# Minibinder edits against dTTP/UTP pyrophosphatase from Sphingopyxis alaskensis

Target sequence: MPALVLASTSPRRRELLARIGVMPARIAAPEIDETPLKGELPRDYVVRLARGKALAVARAPDEVVLAGDTTVSVGRRILEKPADEPDLRRMLGLLSGRRHHVWSGVCVVGTDGKARVRAVDTIVAFKALSAAEIDAYVASGEGMGKAGGYAIQGRAEAFVRFLSGSHSNVVGLPLFETRALLSSVGIPLG

Starting binder: QSLEAALLALIDDLVRQIRRRRRRRRREEDRRRRRRGGYSARYYEVDDDNPAANALIVLNNVLQRLFKHSSDSESRALYRRIIRVIRERLRRHQ

This is the structural model for those sequences.
Amino acid sequence: MPALVLASTSPRRRELLARIGVMPARIAAPEIDETPLKGELPRDYVVRLARGKALAVARAPDEVVLAGDTTVSVGRRILEKPADEPDLRRMLGLLSGRRHHVWSGVCVVGTDGKARVRAVDTIVAFKALSAAEIDAYVASGEGMGKAGGYAIQGRAEAFVRFLSGSHSNVVGLPLFETRALLSSVGIPLG
Amino acid sequence: QSLEAALLALIDDLVRQIRRRRRRRRREEDRRRRRRGGYSARYYEVDDDNPAANALIVLNNVLQRLFKHSSDSESRALYRRIIRVIRERLRRHQ
Repeated sequence: MPALVLASTSPRRRELLARIGVMPARIAAPEIDETPLKGELPRDYVVRLARGKALAVARAPDEVVLAGDTTVSVGRRILEKPADEPDLRRMLGLLSGRRHHVWSGVCVVGTDGKARVRAVDTIVAFKALSAAEIDAYVASGEGMGKAGGYAIQGRAEAFVRFLSGSHSNVVGLPLFETRALLSSVGIPLG
Repeated sequence: QSLEAALLALIDDLVRQIRRRRRRRRREEDRRRRRRGGYSARYYEVDDDNPAANALIVLNNVLQRLFKHSSDSESRALYRRIIRVIRERLRRHQ
């Protein structure tokens, strides 16, 4: 059976894989330029990054590589990780009382060297957030280091009025699509 | 013939291959959509097996690493110029 390389240092992606019984043989930290191209749509951005990360791994012949990239968008705006607390407040204000998209790209490179990619969209709607709720969330520290300024698996789940799509996608790796891709390249769980 | 000219010629050839494959893929996707009655899904399959697109991505990744780890100003200028061309071509073909 091929050996799985996870091309991500995200503990969340490793944890998500464990939920479906997948343990990577090794972790790689691919270095790629993650700067968005001028005018790049969120879907195209995450696909390009996932493919680029997977292809950046020096792969042994018996290895398969899994890479992901996840971003939050409001319309065409990509909300990356907050730079600081004022930026986090700005992002929470943009998400307050509206729907937004969580896009993931998932790429698997098989032993044949061929890339297989999925683009996954999930709609998340937040309640209107009061200033006090924003203050408390910022103080919790949960939003720093997270695309869009929040982590659904924590306190922010209480802000979610509606979710259409994949919960694991919002966490950081859409397990339905990931499992199918891994199966297609011979990783256990069919 | 300079290294820069050779890299640009390679990039042009890869772009031509990408365009040819995209035309073929669009025709195939149109046939599939007609069979499915125009069904739309939130999940997308993208062009998986496009060796020329993958080659551009790999070339870009290599040049980015070379730029980051090079101290020679002439080499850095070359890498940056080629990276700029690749990024523009990738932008146009998304």

All structures and binding outcomes described here came from computational prediction, not measurement.

## Valine 46 to tryptophan and isoleucine 57 to tryptophan

With valine 46 and isoleucine 57 both changed to tryptophan, the binder was predicted to bind less readily than the starting design, which served as the first reference. Binder Val46, on a strand, had packed against target Val47 and Val117, while Ile57, on the second helix, had rested on target Arg51 and Leu55. The variant could not be placed confidently on the target. The large rings may have crowded these sites, but neither edit could be blamed individually.

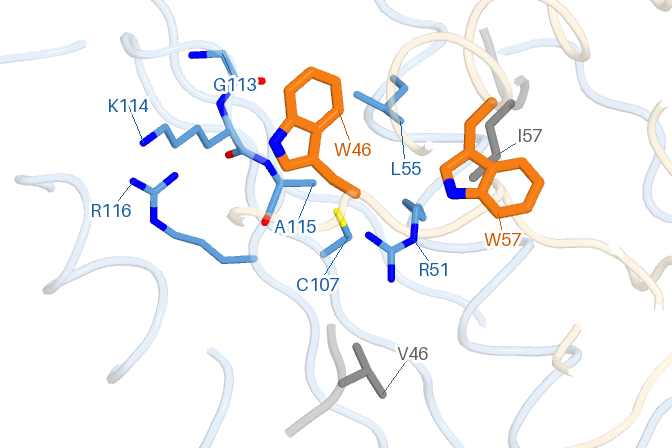
Valine 46 and isoleucine 57 to tryptophan, overlaid on the reference pose near target Arg51, Leu55 and Lys114, with old side chains gray, new ones orange and target residues blue. Here and below, any dashes link polar atoms that lie close in one sampled model; a bond that most other predictions lack is treated as absent in the text.

## Leucine 90 to phenylalanine

The change of leucine 90 to phenylalanine hurt predicted binding. On the binder's third helix, Leu90 had only grazed target Leu37 and Arg48. No reliable pose emerged for the variant, and such light contacts did not explain the setback.

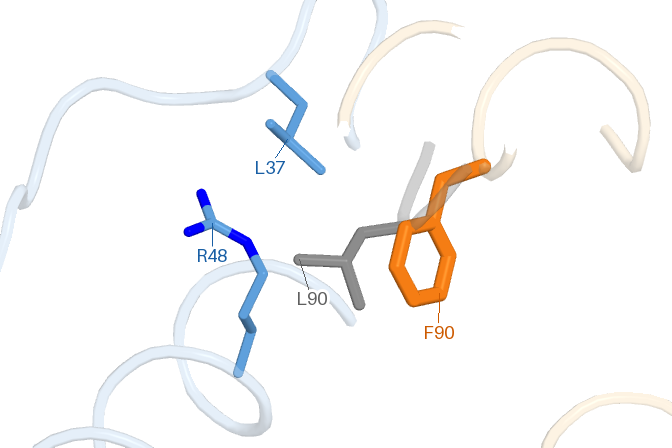
Leucine 90 to phenylalanine, overlaid on the reference pose beside target Leu37 and Arg48.

## Tyrosine 44 to threonine

For predicted binding, tyrosine 44 to threonine was beneficial, and this variant became the reference. On the binder's strand, Tyr44 had packed against target Arg43 and Trp103 and made a backbone hydrogen bond with Ala119. Thr44 instead lay against target Arg118 and Glu177, hydrogen bonding to the latter.

The pose shifted. Binder Tyr43 gained hydrogen bonds with target Asp121 and Ser164, and binder Glu45 formed a salt bridge with target Arg43. Binder Val46 and Asp49 lost contact with target Val117 and Lys114, respectively. Threonine is small, polar and well suited to strands, which may have let this segment settle more favorably.

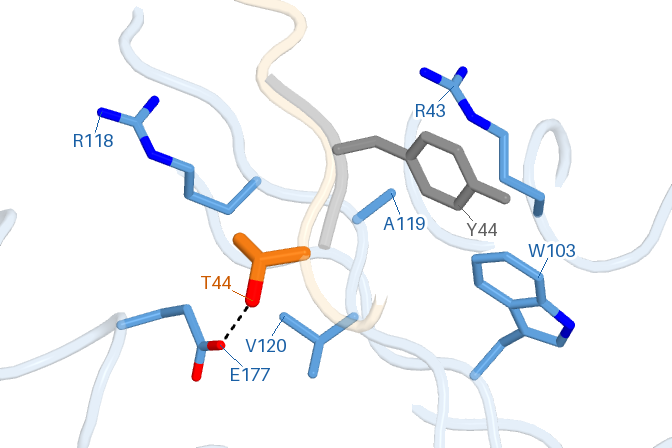
Tyrosine 44 to threonine, with target Arg43, Trp103, Arg118, Ala119 and Glu177.

## Glutamine 64 to phenylalanine

Relative to the reference, glutamine 64 to phenylalanine was predicted to be highly beneficial for binding, and it was carried forward. Gln64, on the binder's second helix, had been only brushing target Asp33. Phe64 packed across the target loop at Glu31, Ile32 and Asp33. Even an acidic loop offers nonpolar surface, here an isoleucine and the carbon stems of the acids, and the ring probably gained by covering it.

The pose moved again. Binder Arg65 came against target Glu31, and binder Asp49 reached target Lys114 and the Ala115 backbone, while binder Tyr43 gave up its new hydrogen bonds.

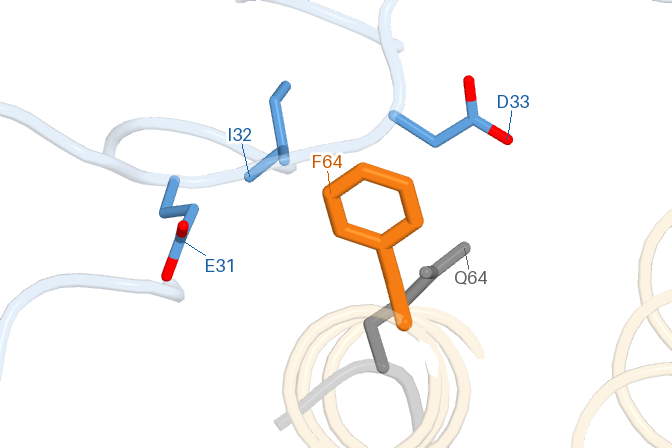
Glutamine 64 to phenylalanine, with target Glu31, Ile32 and Asp33.

## Arginine 87 to glutamate

Introduced into the binder, arginine 87 to glutamate severely compromised predicted affinity. From the third helix, Arg87 had formed a salt bridge with target Asp33, hydrogen bonded to the backbone of Thr35 and Pro36, and packed on Leu37, despite lying near the target's positive Arg48. Glu87 retained only the Leu37 packing and put a negative charge beside Asp33. Repulsion probably compounded the loss of the polar bonds.

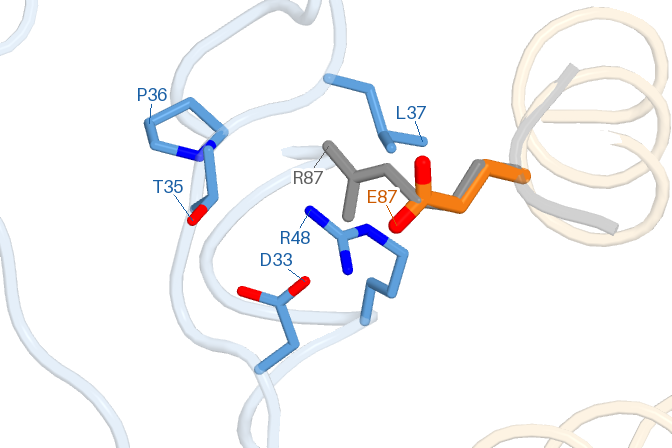
Arginine 87 to glutamate, with target Asp33, Thr35, Pro36, Leu37 and Arg48.

## Glutamate 45 to tyrosine

Carrying glutamate 45 to tyrosine, the binder was predicted to bind about as before, so the reference stood. In the reference pose, this strand residue only skimmed target Arg43, and the tyrosine made similarly faint contact with target Arg118. Binder Asn54 picked up a hydrogen bond to target Arg51, without evident benefit.

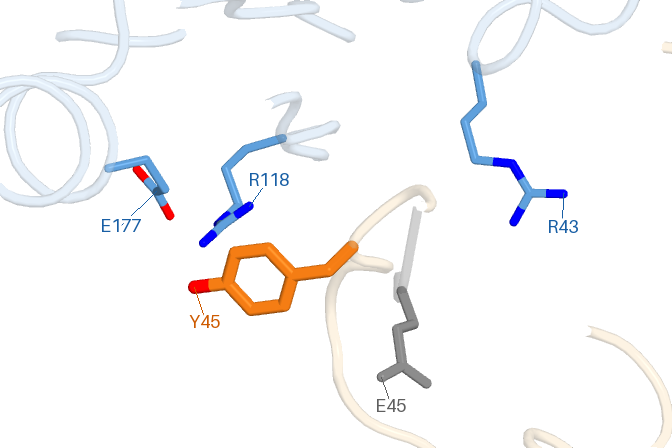
Glutamate 45 to tyrosine, with target Arg43, Arg118 and Glu177.

## Asparagine 61 to proline

The asparagine 61 to proline edit hurt predicted binding badly. Binder Asn61 had hydrogen bonded to the backbone of target Gly52, and the variant had no dependable placement. Proline cannot donate that bond and tends to kink helices, so it may also have distorted the second helix, which carried much of the interface.

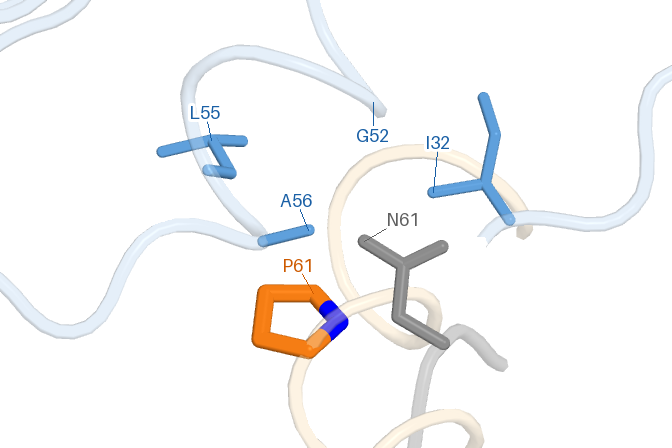
Asparagine 61 to proline, overlaid on the reference pose near target Ile32, Gly52, Leu55 and Ala56.

## Aspartate 48 to glutamate

For modelled binding, aspartate 48 to glutamate was roughly neutral and was not kept. In a binder loop, Asp48 had packed on target Arg116 and formed a salt bridge with Arg118. The longer glutamate lost both and just reached target Arg51. Either that bridge contributed little, or a new hydrogen bond from binder Asn54 to target Arg51 offset its loss.

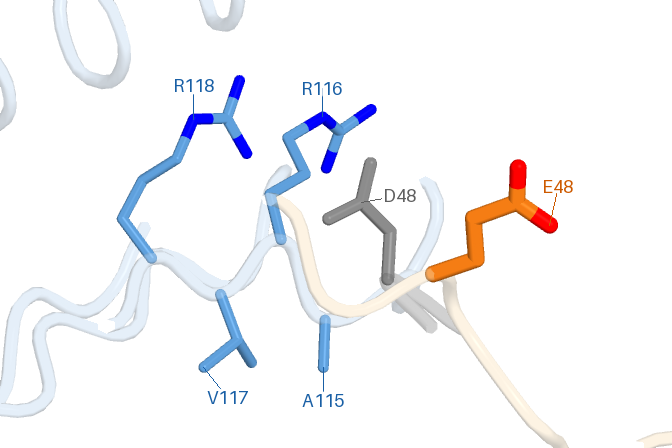
Aspartate 48 to glutamate, with target Ala115, Arg116, Val117 and Arg118.

## Glutamate 45 to alanine and arginine 65 to glutamate

Together, glutamate 45 to alanine and arginine 65 to glutamate were predicted to be detrimental to binding relative to the reference. Binder position 45 went from a faint contact with target Arg43 to nothing consistent. Arg65 had packed on target Glu31, which Glu65 hardly reached. Binder Lys68 also lost its packing on Glu31, and His69 its hydrogen bond to it. Placing an acid near an acid offered a plausible explanation, although the edits were not tested separately.

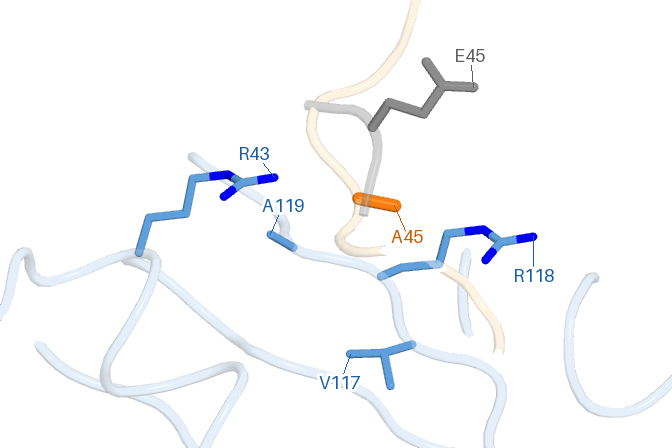
Glutamate 45 to alanine, with target Arg43, Val117, Arg118 and Ala119.

## Arginine 87 to glutamine

Placed in the binder, arginine 87 to glutamine lowered the expected affinity. Gln87 hydrogen bonded to target Asp33 and still packed on Leu37, but lacked arginine's salt bridge and its bonds to the Thr35 and Pro36 backbone. The penalty was milder than with glutamate, consistent with losing an attraction without adding a repulsion.

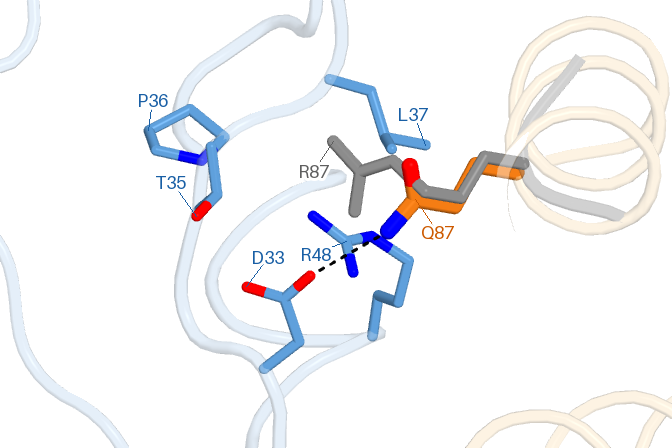
Arginine 87 to glutamine, with target Asp33, Thr35, Pro36, Leu37 and Arg48.

## Aspartate 49 to glutamate and asparagine 61 to histidine

With aspartate 49 to glutamate and asparagine 61 to histidine, the binder was predicted to bind far less readily. In the binder's loop, Glu49 stayed against target Lys114 but lost aspartate's hydrogen bond to the Ala115 backbone. His61 exchanged the bond to target Gly52 for one to the Glu31 backbone, and packed on Ile32 and Ala56.

Binder Arg65 traded packing for a salt bridge with target Glu31, while binder Ile57 came away from target Leu55. The bulkier histidine may have unsettled the helix, but its share of the loss could not be isolated.

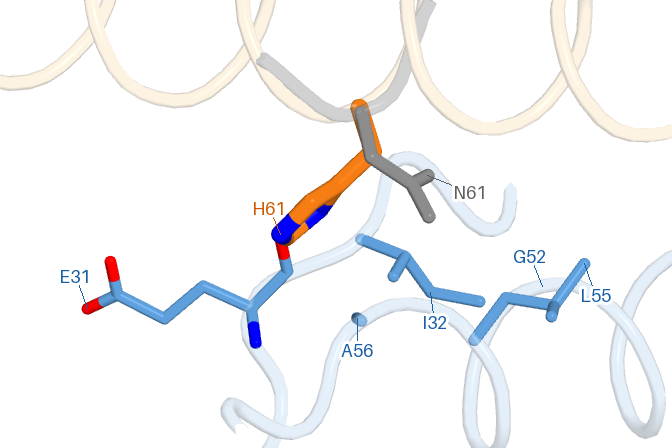
Asparagine 61 to histidine, with target Glu31, Ile32, Gly52, Leu55 and Ala56.

## Valine 58 to isoleucine and lysine 68 to arginine

Changing valine 58 to isoleucine and lysine 68 to arginine was about neutral for predicted binding, leaving the reference in place. Both edits lay on the binder's second helix and preserved the side chain's character. Ile58 packed on target Leu55 as valine had, and Arg68 kept the salt bridge with target Glu31, though not lysine's packing against it.

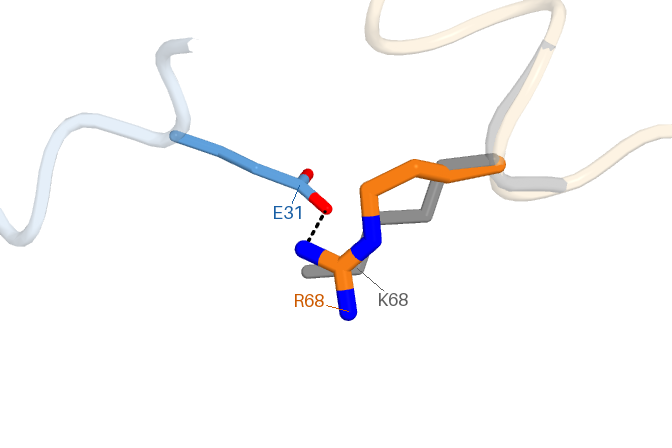
Lysine 68 to arginine in the paired variant, with target Glu31.

## Lysine 68 to arginine

For computed binding, lysine 68 to arginine alone was also neutral and was not adopted. The salt bridge with target Glu31 again survived without the packing, suggesting that either positive side chain served. The result also implied that isoleucine 58 had made little difference.

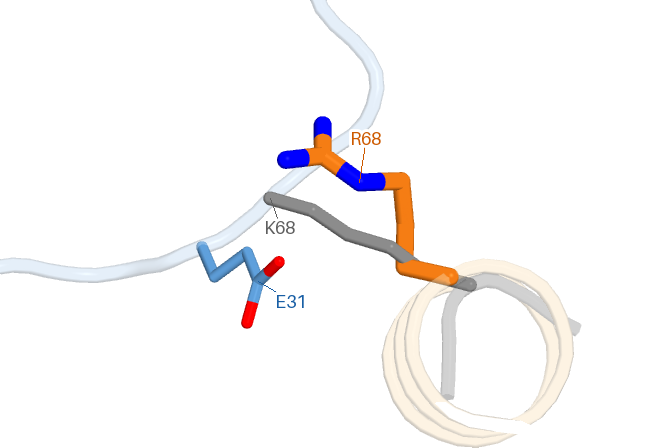
Lysine 68 to arginine alone, with target Glu31.

## Asparagine 54 to phenylalanine

Against the reference, asparagine 54 to phenylalanine was predicted to be strongly detrimental to binding. Asn54, on the binder's second helix, had packed on target Leu55, whereas Phe54 lay against target Arg51. Binder Ile57 lost its own contact with Arg51, and binder Asp49 let go of target Lys114 and Ala115. Binder Asn60 and Asn61 gained hydrogen bonds to target Asp33, but these evidently did not compensate. The ring probably displaced its neighbors from an already occupied patch.

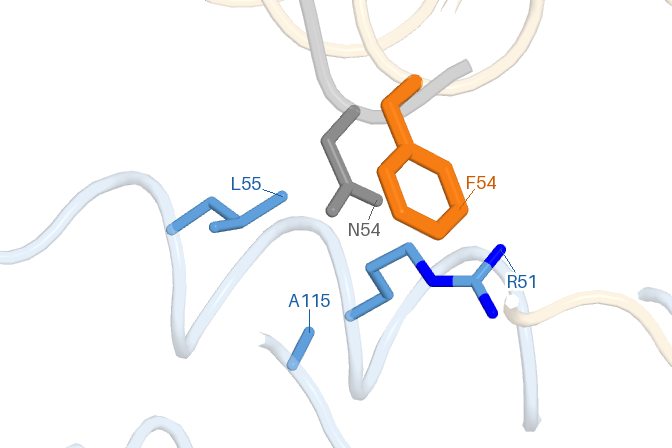
Asparagine 54 to phenylalanine, with target Arg51, Leu55 and Ala115.

## Glutamine 94 to leucine

Introduced at the binder's C-terminus, glutamine 94 to leucine left predicted affinity about the same and was not retained. Gln94 had hydrogen bonded to target Glu40 and packed on Glu40 and Asp44, while leucine rested on target Arg48. Along the second helix, bonds to target Arg51 and Asp33 appeared as the Gly52 bond and some packing disappeared. These exchanges may have balanced out.

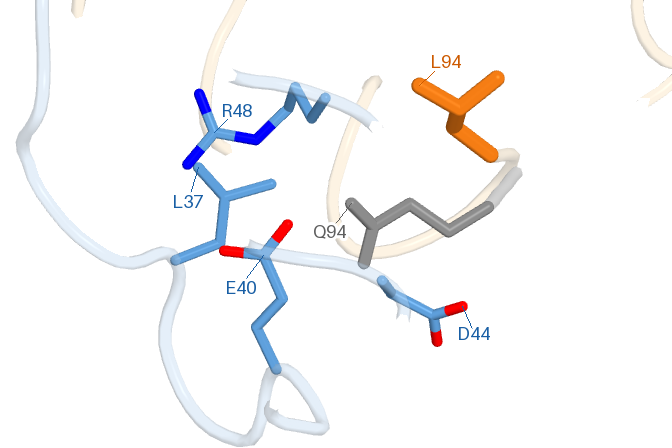
Glutamine 94 to leucine, with target Leu37, Glu40, Asp44 and Arg48.

## Arginine 87 to alanine

Given arginine 87 to alanine, the binder was expected to bind less readily. Ala87 scarcely reached target Leu37 and made none of arginine's polar bonds. Binder Asp49, Arg65 and Gln94 also lost contacts. Like glutamine, alanine cost less than glutamate, supporting the inference that arginine's charge and reach mattered and that an acid carried an extra penalty.

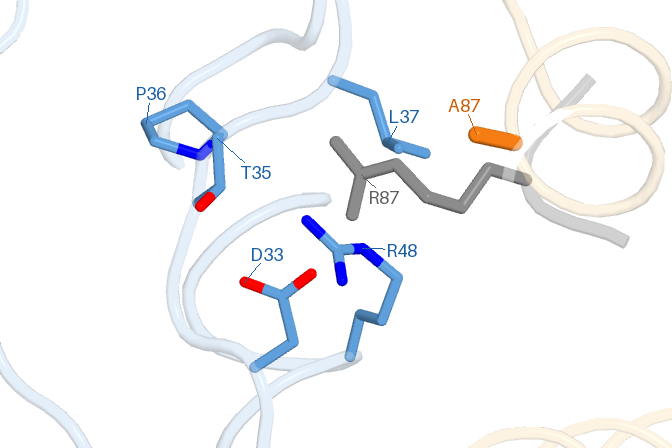
Arginine 87 to alanine, with target Asp33, Thr35, Pro36, Leu37 and Arg48.

## Aspartate 47 to valine and arginine 91 to alanine

Changing aspartate 47 to valine and arginine 91 to alanine helped predicted binding, and the variant became the reference. Just past the binder's strand, Asp47 had hydrogen bonded through its backbone to target Arg51. The valine packed against target Val47, Val117 and Arg118 and paired its backbone with that of Val117. On the third helix, Arg91 had rested on target Lys38, whereas Ala91 packed on Leu37.

Binder Tyr43 regained its hydrogen bonds with target Asp121 and Ser164, although binder Asp49 lost target Lys114 and Ala115, and Ile57 lost target Leu55. Valine plausibly suited the nonpolar patch, and alanine removed a positive charge beside a lysine, but neither edit could be credited alone.

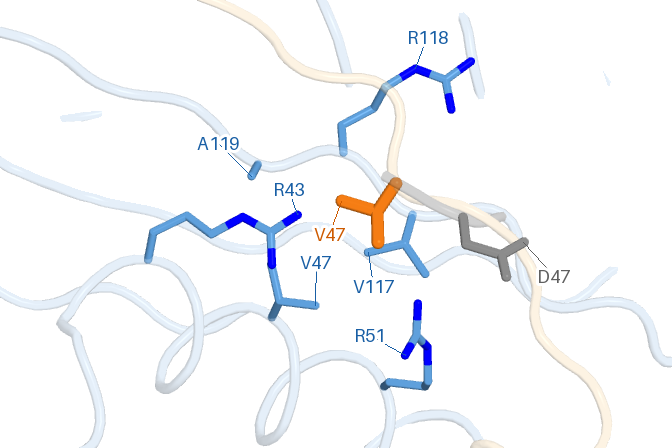
Aspartate 47 to valine, with target Arg43, Val47, Arg51, Val117, Arg118 and Ala119.

## The resulting design

The best design overall combined tyrosine 44 to threonine, glutamine 64 to phenylalanine, aspartate 47 to valine and arginine 91 to alanine. It was predicted to bind far better than the starting design, with a confidently modelled interface.

Its sequence was: QSLEAALLALIDDLVRQIRRRRRRRRREEDRRRRRRGGYSARYTEVVDDNPAANALIVLNNVLFRLFKHSSDSESRALYRRIIRVIRERLARHQ

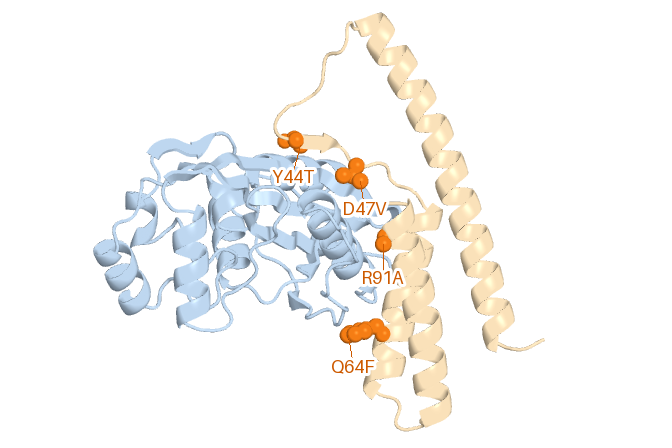
The whole final complex, with the target pale blue, the binder pale orange and the side chains that differ from the start as orange spheres.

## What this target wants from a binder

At the target loop from Glu31 to Leu37, the predictions favored an aromatic ring at binder position 64, covering Glu31 to Asp33, and arginine at 87, reaching Asp33 and the loop backbone. Lysine or arginine at 68 paired with Glu31. They disfavored shorter, uncharged residues at 87, an acid there most of all, and possibly an acid at 65.

Along the target strand from Val117 to Asp121, the predictions favored backbone pairing through binder positions 43, 45 and 47, with a small polar threonine at 44 reaching target Glu177. Valine at 47 and alanine at 91 were supported only as a pair.

Against target Arg51, Gly52 and Leu55, the favored helix kept asparagine at 54 and 61 and aliphatic side chains at 57 and 58. The predictions argued against proline at 61, phenylalanine at 54 or 90, tryptophans at 46 and 57 together, and histidine at 61 combined with glutamate at 49. Binder positions 45, 48 and 94 each tolerated a substitution without predicted gain.